# Fitting a minibinder to a DUF4142 protein

How can a small protein hold on to a surface that mixes nonpolar patches with glutamines and charges of both signs? Burying nonpolar groups is generally favorable, but polar groups that lose their water need new partners. This site, on a DUF4142 domain-containing protein from Paucibacter aquatile, poses that problem to a three-helix binder of 64 residues. Every structure and outcome here, and so every statement about binding, comes from computation rather than measurement.

Target sequence: MLLRHLAALSSLAWALSSAASESVSGVAPQAIECARAKYQRHVRAQQQWQHGLAALIVRTDGQYKDLAAEQLRQQLRNIEINQLVVEHLLNRKTAVLMLDARPTNEWPDLLDRKEQAALLASSSRYAELSAQSRAERQAAASAGRSSNSEALGALVRGFSTTSPAYQALLAELSATLAELRQPGCAWQNPRR

Starting binder: MTRRERLEEAREQFREYLEAHGADREAALNFLFYIALVHGYPEDFEAIVKIWAEERARYLRRRR

Here is the predicted structure of the unmutated complex.
């Protein structure tokens, strides 16, 4: 009689602990892969946007060819940095539920200082790209602002409200981002 | 750069621009679109506009 009660309490504690542990960890491999695929789509959409925007700048005014190429390079690097951050977060399985609840452009913001230090230590590519980005910002700050920044701003301002090519490019990106805002990686069969 | 880092840098660049060039509305709008180009995905534009408006208002108030 007493042994059965002790065995039942032990089994219940095991069952509750197992269920609680599985519930708390809660992240199926399918959810991680869904989030990974979602961010890969985000990366490709941002790359397409950046390429399209650079091409539009050059087509509108060829004097900005070199500046547009430089901005494209800088933006593609930033996209890769953010992709490395999100891959790190997903490999740590630390934030899939929190990521899925947010727009994809906010996912890298979940990298805290501790995880950034871990990423710097474990990824020479992240360290290299981050150092390049930092050096570029320091060089730009030391050189001061040029009239090219305001003139390029005026160019973009001019076509951003009137150019059908710009509106088509923006509509394509916006449609993709709207699809990516649909929830479902954490608690559905998102691979479908 | 993360979105937070990009927005923080955009704010600093607006402060630097305003100190160097003043707060002329059309020139500051051109600079806004430059900053949106170099820091922004289009989905961040509203946040960048808010930063621009806040920093320009702060600059104008401080001159008084």
């Amino acid at each position: 009689m007493l042994l059965r009660h002790l065995a039942a309490l032990s089994s219940l504690a095991w069952a509750l602990s197992s269920a609680a542990s599985e519930s708390v960890s809660g992240v199926a491999p399918q959810a991680i892969e869904c989030a990974r695929a979602k961010y890969q789509r985000h990366v490709r959409a941002q790359q397409q946007w950046q390429h399209g925007l650079a091409a539009l700048i050059v087509r509108t005014d060829g004097q900005y060819k070199d500046l547009a190429a430089e901005q494209l390079r800088q933006q593609l690097r930033n996209i890769e940095i953010n992709q490395l951050v999100v891959e790190h977060l997903l490999n740590r399985k630390t934030a899939v539920l929190m990521l899925d609840a947010r727009p994809t452009n906010e996912w890298p913001d979940l990298l805290d200082r501790k995880e950034q230090a871990a990423l710097l230590a474990s990824s020479s590519r992240y360290a290299e790209l981050s150092a390049q980005s930092r050096a570029e910002r320091q060089a730009a700050a030391s050189a001061g602002r040029s009239s090219n920044s305001e003139a390029l701003g005026a160019l973009v301002r001019g076509f951003s409200t009137t150019s059908p090519a710009y509106q088509a490019l923006l509509a394509e990106l916006s449609a993709t981002l709207a699809e990516l805002r649909q929830p479902g990686c954490a608690w559905q069969n998102p691979r479908r | 750069m993360t979105r937070r880092e990009r927005l923080e840098e955009a704010r600093e660049q607006f402060r630097e621009y305003l100190e160097a060039h003043g707060a002329d509305r059309e020139a500051a709008l051109n600079f806004l679109f430059y900053i949106a180009l170099v820091h922004g995905y289009p989905e961040d534009f509203e946040a960048i506009v808010k930063i621009w408006a806040e920093e320009r208002a702060r600059y104008l108030r401080r001159r008084r």

Each variant is built from and compared with the reference, the best design so far. Changes always name binder residues, and the residues they contact belong to the target.

## The loop and the N-terminal end

Y41, in the loop after helix 2, rests against the target's Q46 and I79. What happens when Y41F removes its hydroxyl? The ranking is essentially unchanged, and the reference stays. Phenylalanine meets the same residues, suggesting that the ring provides the useful contact.

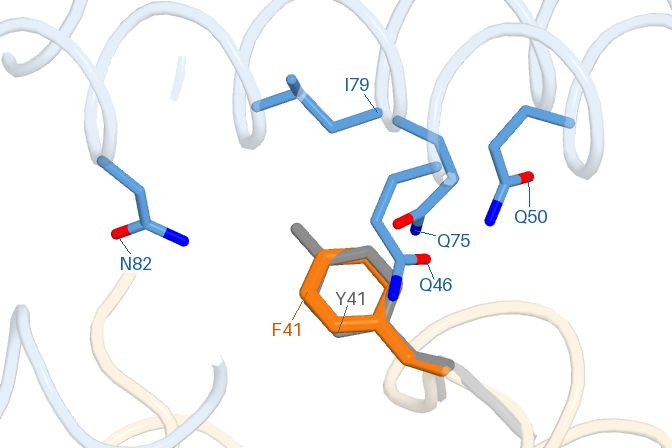
Y41F near the target's Q46 and I79, with the old side chain gray, the new one orange and target residues blue. Throughout, dashed lines are the polar contacts of just the one model drawn; some don't hold up in repeat predictions, and the text doesn't count them.

R3, in helix 1, lies against N105 and hydrogen-bonds to D109 through its backbone. How does an aromatic ring fare here, with R3F? The variant ranks lower. The backbone bond survives and the ring moves onto E106, but a positive side chain probably suits these acidic surroundings better.

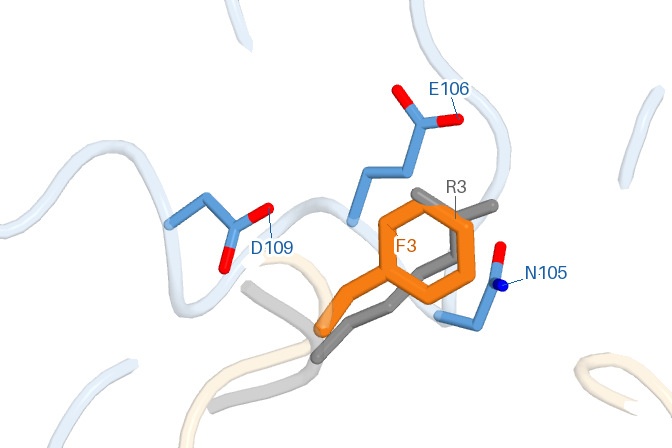
R3F beside the target's N105, E106 and D109.

V38, at the end of helix 2, touches Q71 and makes a backbone hydrogen bond to Q75. What does a charge do here, with V38E? Predicted affinity is lower. Glutamate forms a salt bridge with R145 but leaves Q71, and the ion pair apparently does not repay the lost nonpolar packing.

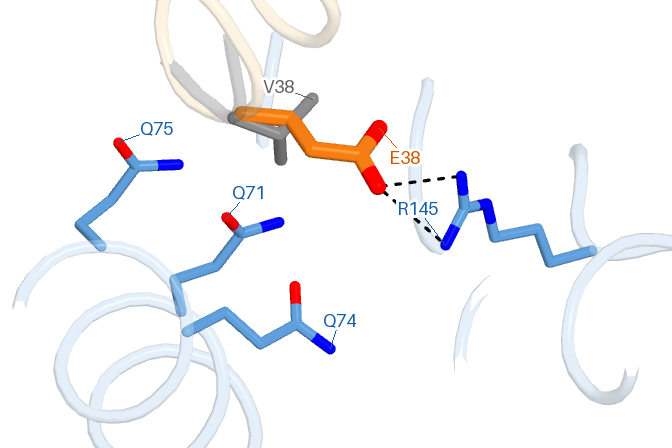
V38E among the target's Q71, Q75 and R145.

Near the N-terminus, T2 touches P108, both T2 and R4 hydrogen-bond to D109, and E9 pairs with R137. F31, in helix 2, rests on S149. What follows from combining T2I, R4Q, E9R and F31L? The variant underperforms badly in silico. I2 and Q4 only graze the target, L31 has no lasting contact, and R9 brings a positive charge up against R137. Any of these could contribute.

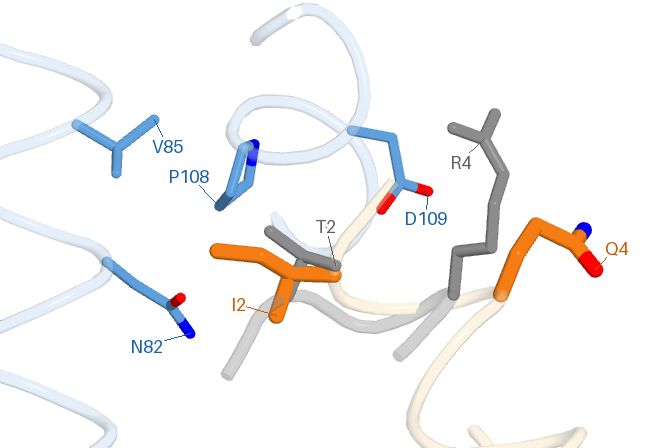
T2I and R4Q near the target's P108 and D109.

## Helix 2 and its neighbors

A27, in helix 2, scarcely reaches the target's E150. What does A27R make of that position? It ranks higher and becomes the reference. Arginine lies along E150 and forms a salt bridge, while the binder's Y17 gains packing and a hydrogen bond with the same glutamate. Supplying partners for this acid is the likely benefit.

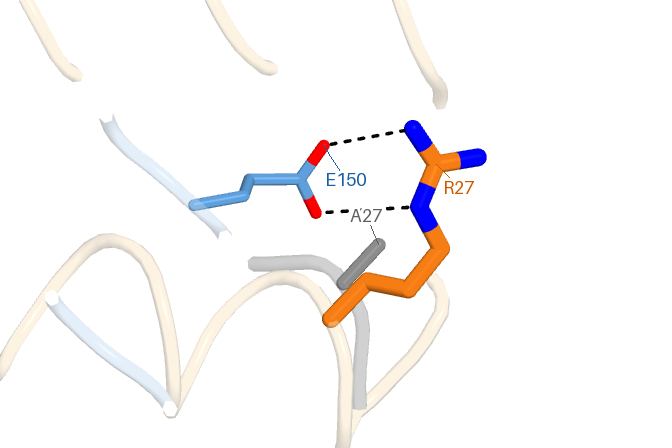
A27R beside the target's E150.

Alongside R27 and its bridge to E150, N30 hydrogen-bonds to R157 and L37 touches V156. In helix 3, E43 hydrogen-bonds to Q46 and lies against N105 and L177. How do R27Y, N30Y, L37I and E43F fare together? The variant is far inferior by the score, and its placement on the target is too uncertain to read contacts from. Exchanging several polar partners for bulky rings may be responsible.

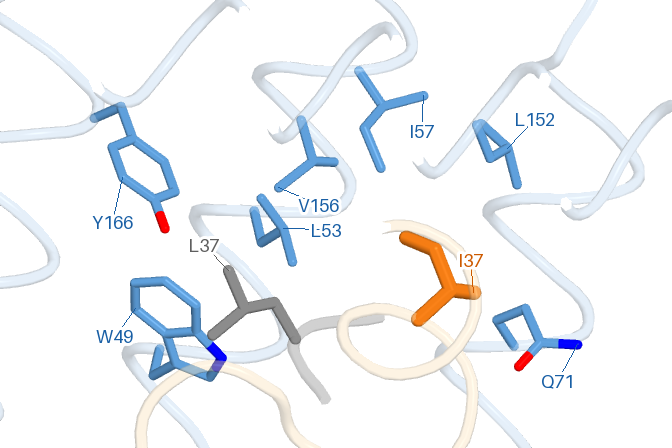
L37I, overlaid on the reference pose, near the target's W49, L53 and V156.

R3 contacts N105 and D109, R6 in helix 1 brushes N82, L37 touches V156, and V38 touches Q71 and V156. What comes of R3G, R6G, L37A and V38N? The variant ranks lower. The binder shifts, and its M1 and T2 lose their hydrogen bonds to the target. A37 still reaches V156, while N38 moves to Q75. Glycines may loosen helix 1, though the effects cannot be separated.

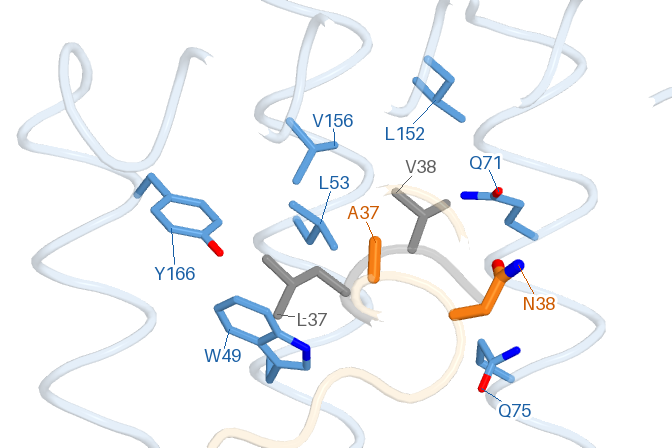
L37A and V38N near the target's Q71, Q75 and V156.

Y17, in helix 1, hydrogen-bonds to E150, F33 in helix 2 covers G153 and R157, L37 meets V156, and H39 in the loop bonds to Q71 and Q75. Where do Y17F, F33L, L37A and H39Y lead? Predicted affinity is much lower, and no reliable binding arrangement emerges. Smaller side chains at 33 and 37 might leave the central patch poorly filled, but no single change can be blamed.

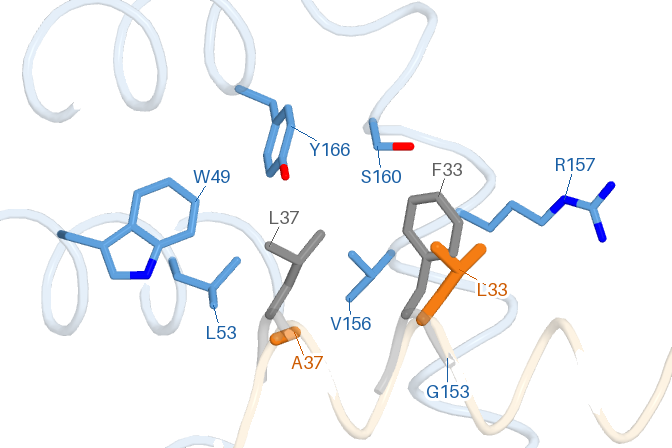
L37A and F33L near the target's G153, V156 and R157.

## The outer helices and the surface around E150

R58, in helix 3, has no persistent contact with the target. Does R58K matter? The ranking holds about level, and the change is not kept. Lysine also stays clear of the target and preserves the charge, which probably explains the indifference.

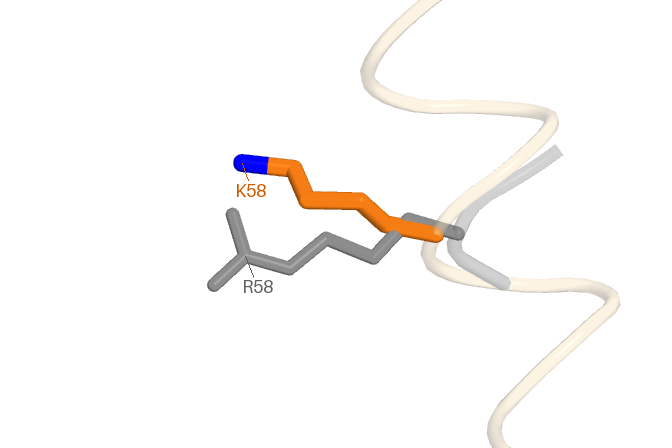
R58K, with no target residue close enough to be drawn.

Y17 both lies against E150 and hydrogen-bonds to it. What does the smaller ring of Y17H do? The variant performs much like the reference, which remains in place. Histidine retains the hydrogen bond without the packing, so more than one donor seems acceptable here.

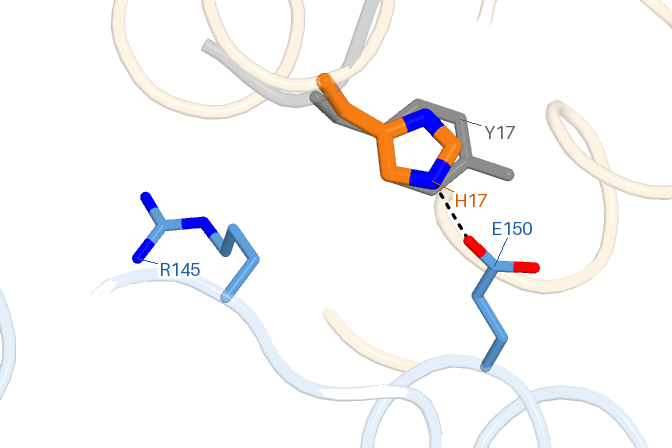
Y17H near the target's R145 and E150.

F31 rests on the target's S149. What is the effect of adding a hydroxyl, with F31Y? The variant outperforms the reference in silico and replaces it. Tyrosine rests on S149 just as phenylalanine does, so the contacts do not explain the gain. A polar tip may simply suit this polar neighborhood.

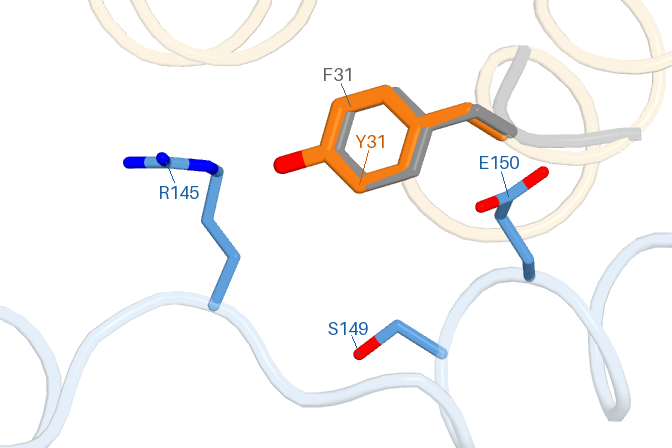
F31Y near the target's R145, S149 and E150.

E9 now only grazes R137, N30 touches A154 and bonds to R157, F33 covers G153 and R157, and L37 meets V156. How does the conservative set E9D, N30D, F33Y and L37I compare? It is about even by the score and is not carried forward. D9 has no stable contact, D30 forms a salt bridge with R157, Y33 keeps the ring's contacts, and I37 also reaches W49. Each change may be tolerated, or gains and losses may cancel.

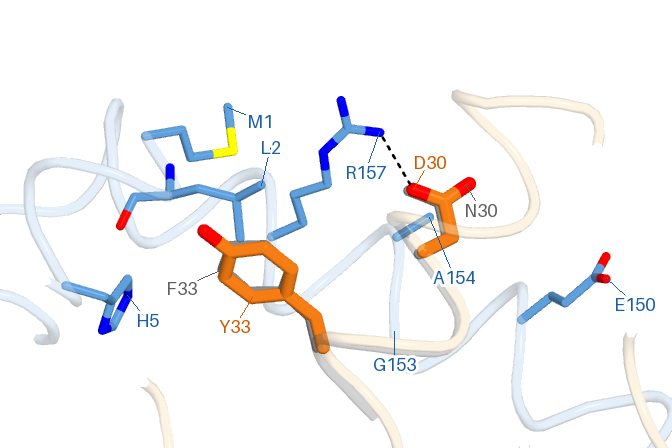
F33Y and N30D near the target's G153, A154 and R157.

## From the acidic patch to the glutamines

R3 still lies against N105, with its backbone bonded to D109. What about a ring with a hydroxyl, R3Y? Predicted affinity is lower. Tyrosine keeps the backbone bond and spreads across N105, E106 and D109, yet broader contact does not help. As with phenylalanine, losing the positive charge is a plausible cause.

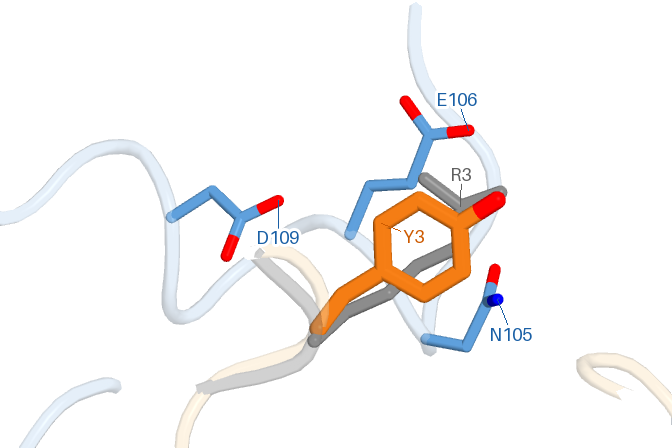
R3Y beside the target's N105, E106 and D109.

Besides R3 at N105 and D109, L29 in helix 2 leans on R157, F33 covers G153 and R157, and the backbone of H39 bonds to Q75. What do R3Y, L29W, F33Q and H39S do together? The variant ranks far lower. Y3 reaches E106, W29 and Q33 keep their predecessors' partners, and S39 hardly meets Q75. R3Y is unfavorable alone, and the larger drop suggests a further cost, perhaps from losing the ring at 33.

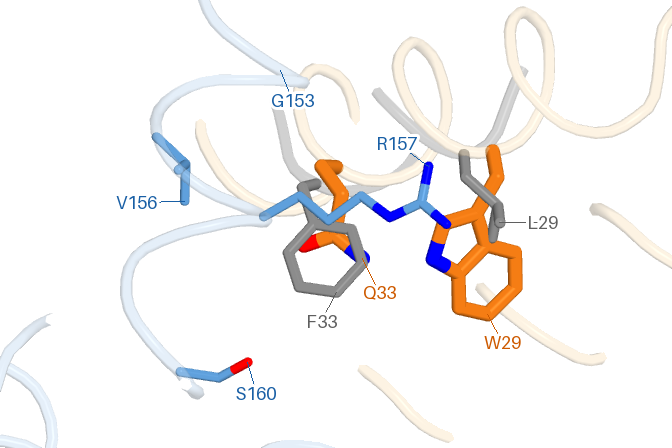
F33Q and L29W near the target's G153, V156 and R157.

E16, in helix 1, pairs with R145, and F33 covers G153 and R157. In the loop, H39 bonds to Q75 through its backbone, while Y41 bonds to Q75 and touches I79. How does the combination of E16A, F33Y, H39K and Y41F fare? It is superior by the score and becomes the reference. A16 gives up the salt bridge, Y33 keeps its partners, and F41 lies against Q46, Q50 and I79. K39 adds hydrogen bonds to Q71 and Q74, an appealing explanation, although no variant tests it alone.

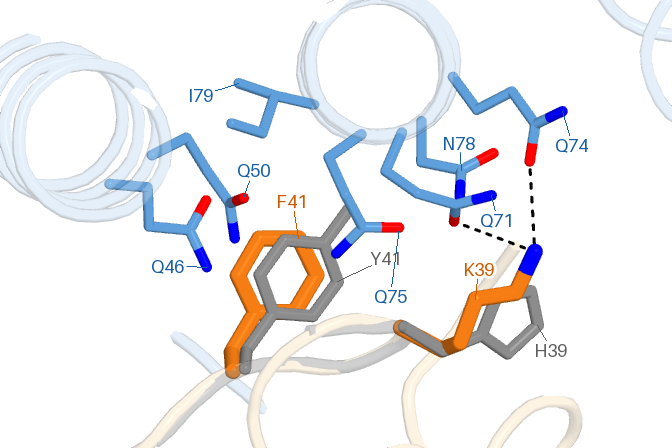
Y41F and H39K among the target's Q46, Q50, Q71, Q74 and I79.

R6 makes only glancing contact with N82. What does a nonpolar replacement, R6L, bring? Predicted affinity hardly moves, and the reference stands. Leucine finds no steady partner, so this position probably contributes little to the interface.

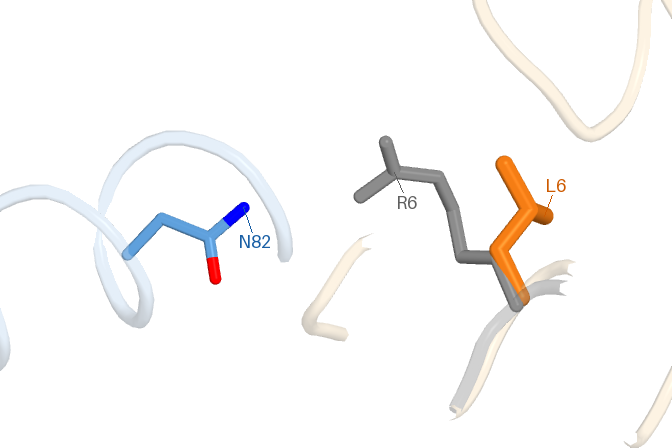
R6L near the target's N82.

R27 pairs with E150, V38 touches Q71, the backbone of G40 in the loop bonds to Q50 and Q75, and F41 lies against Q46, Q50 and I79. What results from R27I, V38A, G40D and F41M? The variant underperforms by a wide margin, with no dependable pose on the target. Isoleucine cannot form the salt bridge, and replacing glycine may strain the loop, but the cause remains unresolved.

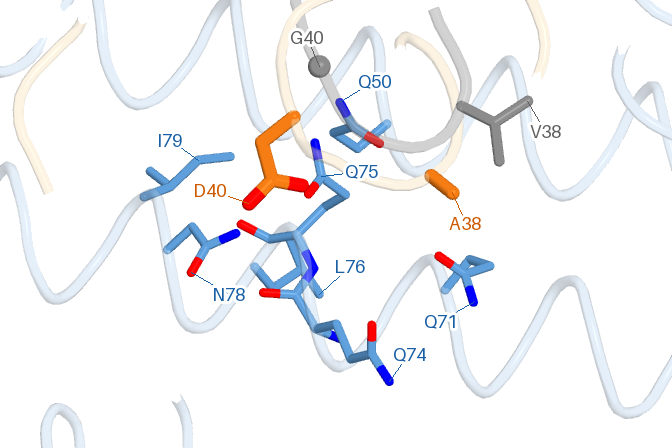
G40D and V38A, overlaid on the reference pose, near the target's Q50, Q71 and Q75.

## What this target asks of a binder

The best design carries E16A, A27R, F31Y, F33Y, H39K and Y41F. It ranks far higher than the start, and its interface is predicted with confidence.

Final binder: MTRRERLEEAREQFRAYLEAHGADRERALNYLYYIALVKGFPEDFEAIVKIWAEERARYLRRRR

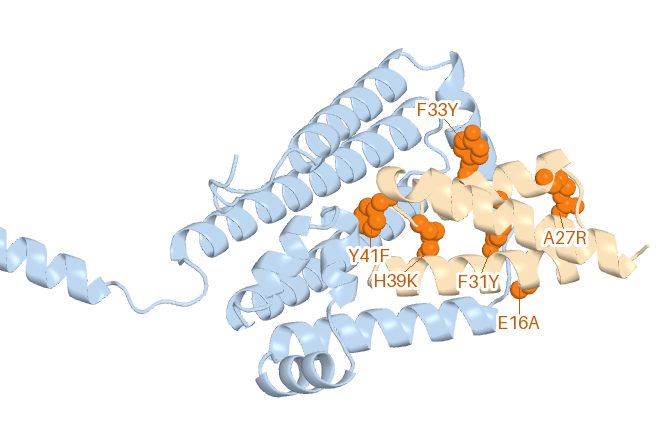
The final complex, with the target pale blue, the binder pale orange and side chains that differ from the start as orange spheres.

The predictions favor arginine at binder position 27, paired with the target's E150, and tyrosine at 31, which in the final model touches S149 and hydrogen-bonds to R145. They also favor keeping arginine at 3, near the target's E106 and D109, and valine at 38 against Q71. Position 17 accepts either tyrosine or histidine as a partner for E150, and 41 accepts either tyrosine or phenylalanine against I79.

With less certainty, since they change only in groups, the favored choices include an aromatic ring at 33 over G153 and R157, leucine or isoleucine at 37 against V156, and lysine at 39 with glycine at 40 among the target's glutamines. The binder's Y34 on L152 and P42 on W49, L170 and L173 also carry the modelled interface, but go untested.

The predictions argue against aromatic rings at 3 and glutamate at 38, and they counsel caution about stripping several polar partners at once. An added salt bridge or a broader contact does not by itself raise predicted affinity, since its value depends on what the old side chain provides.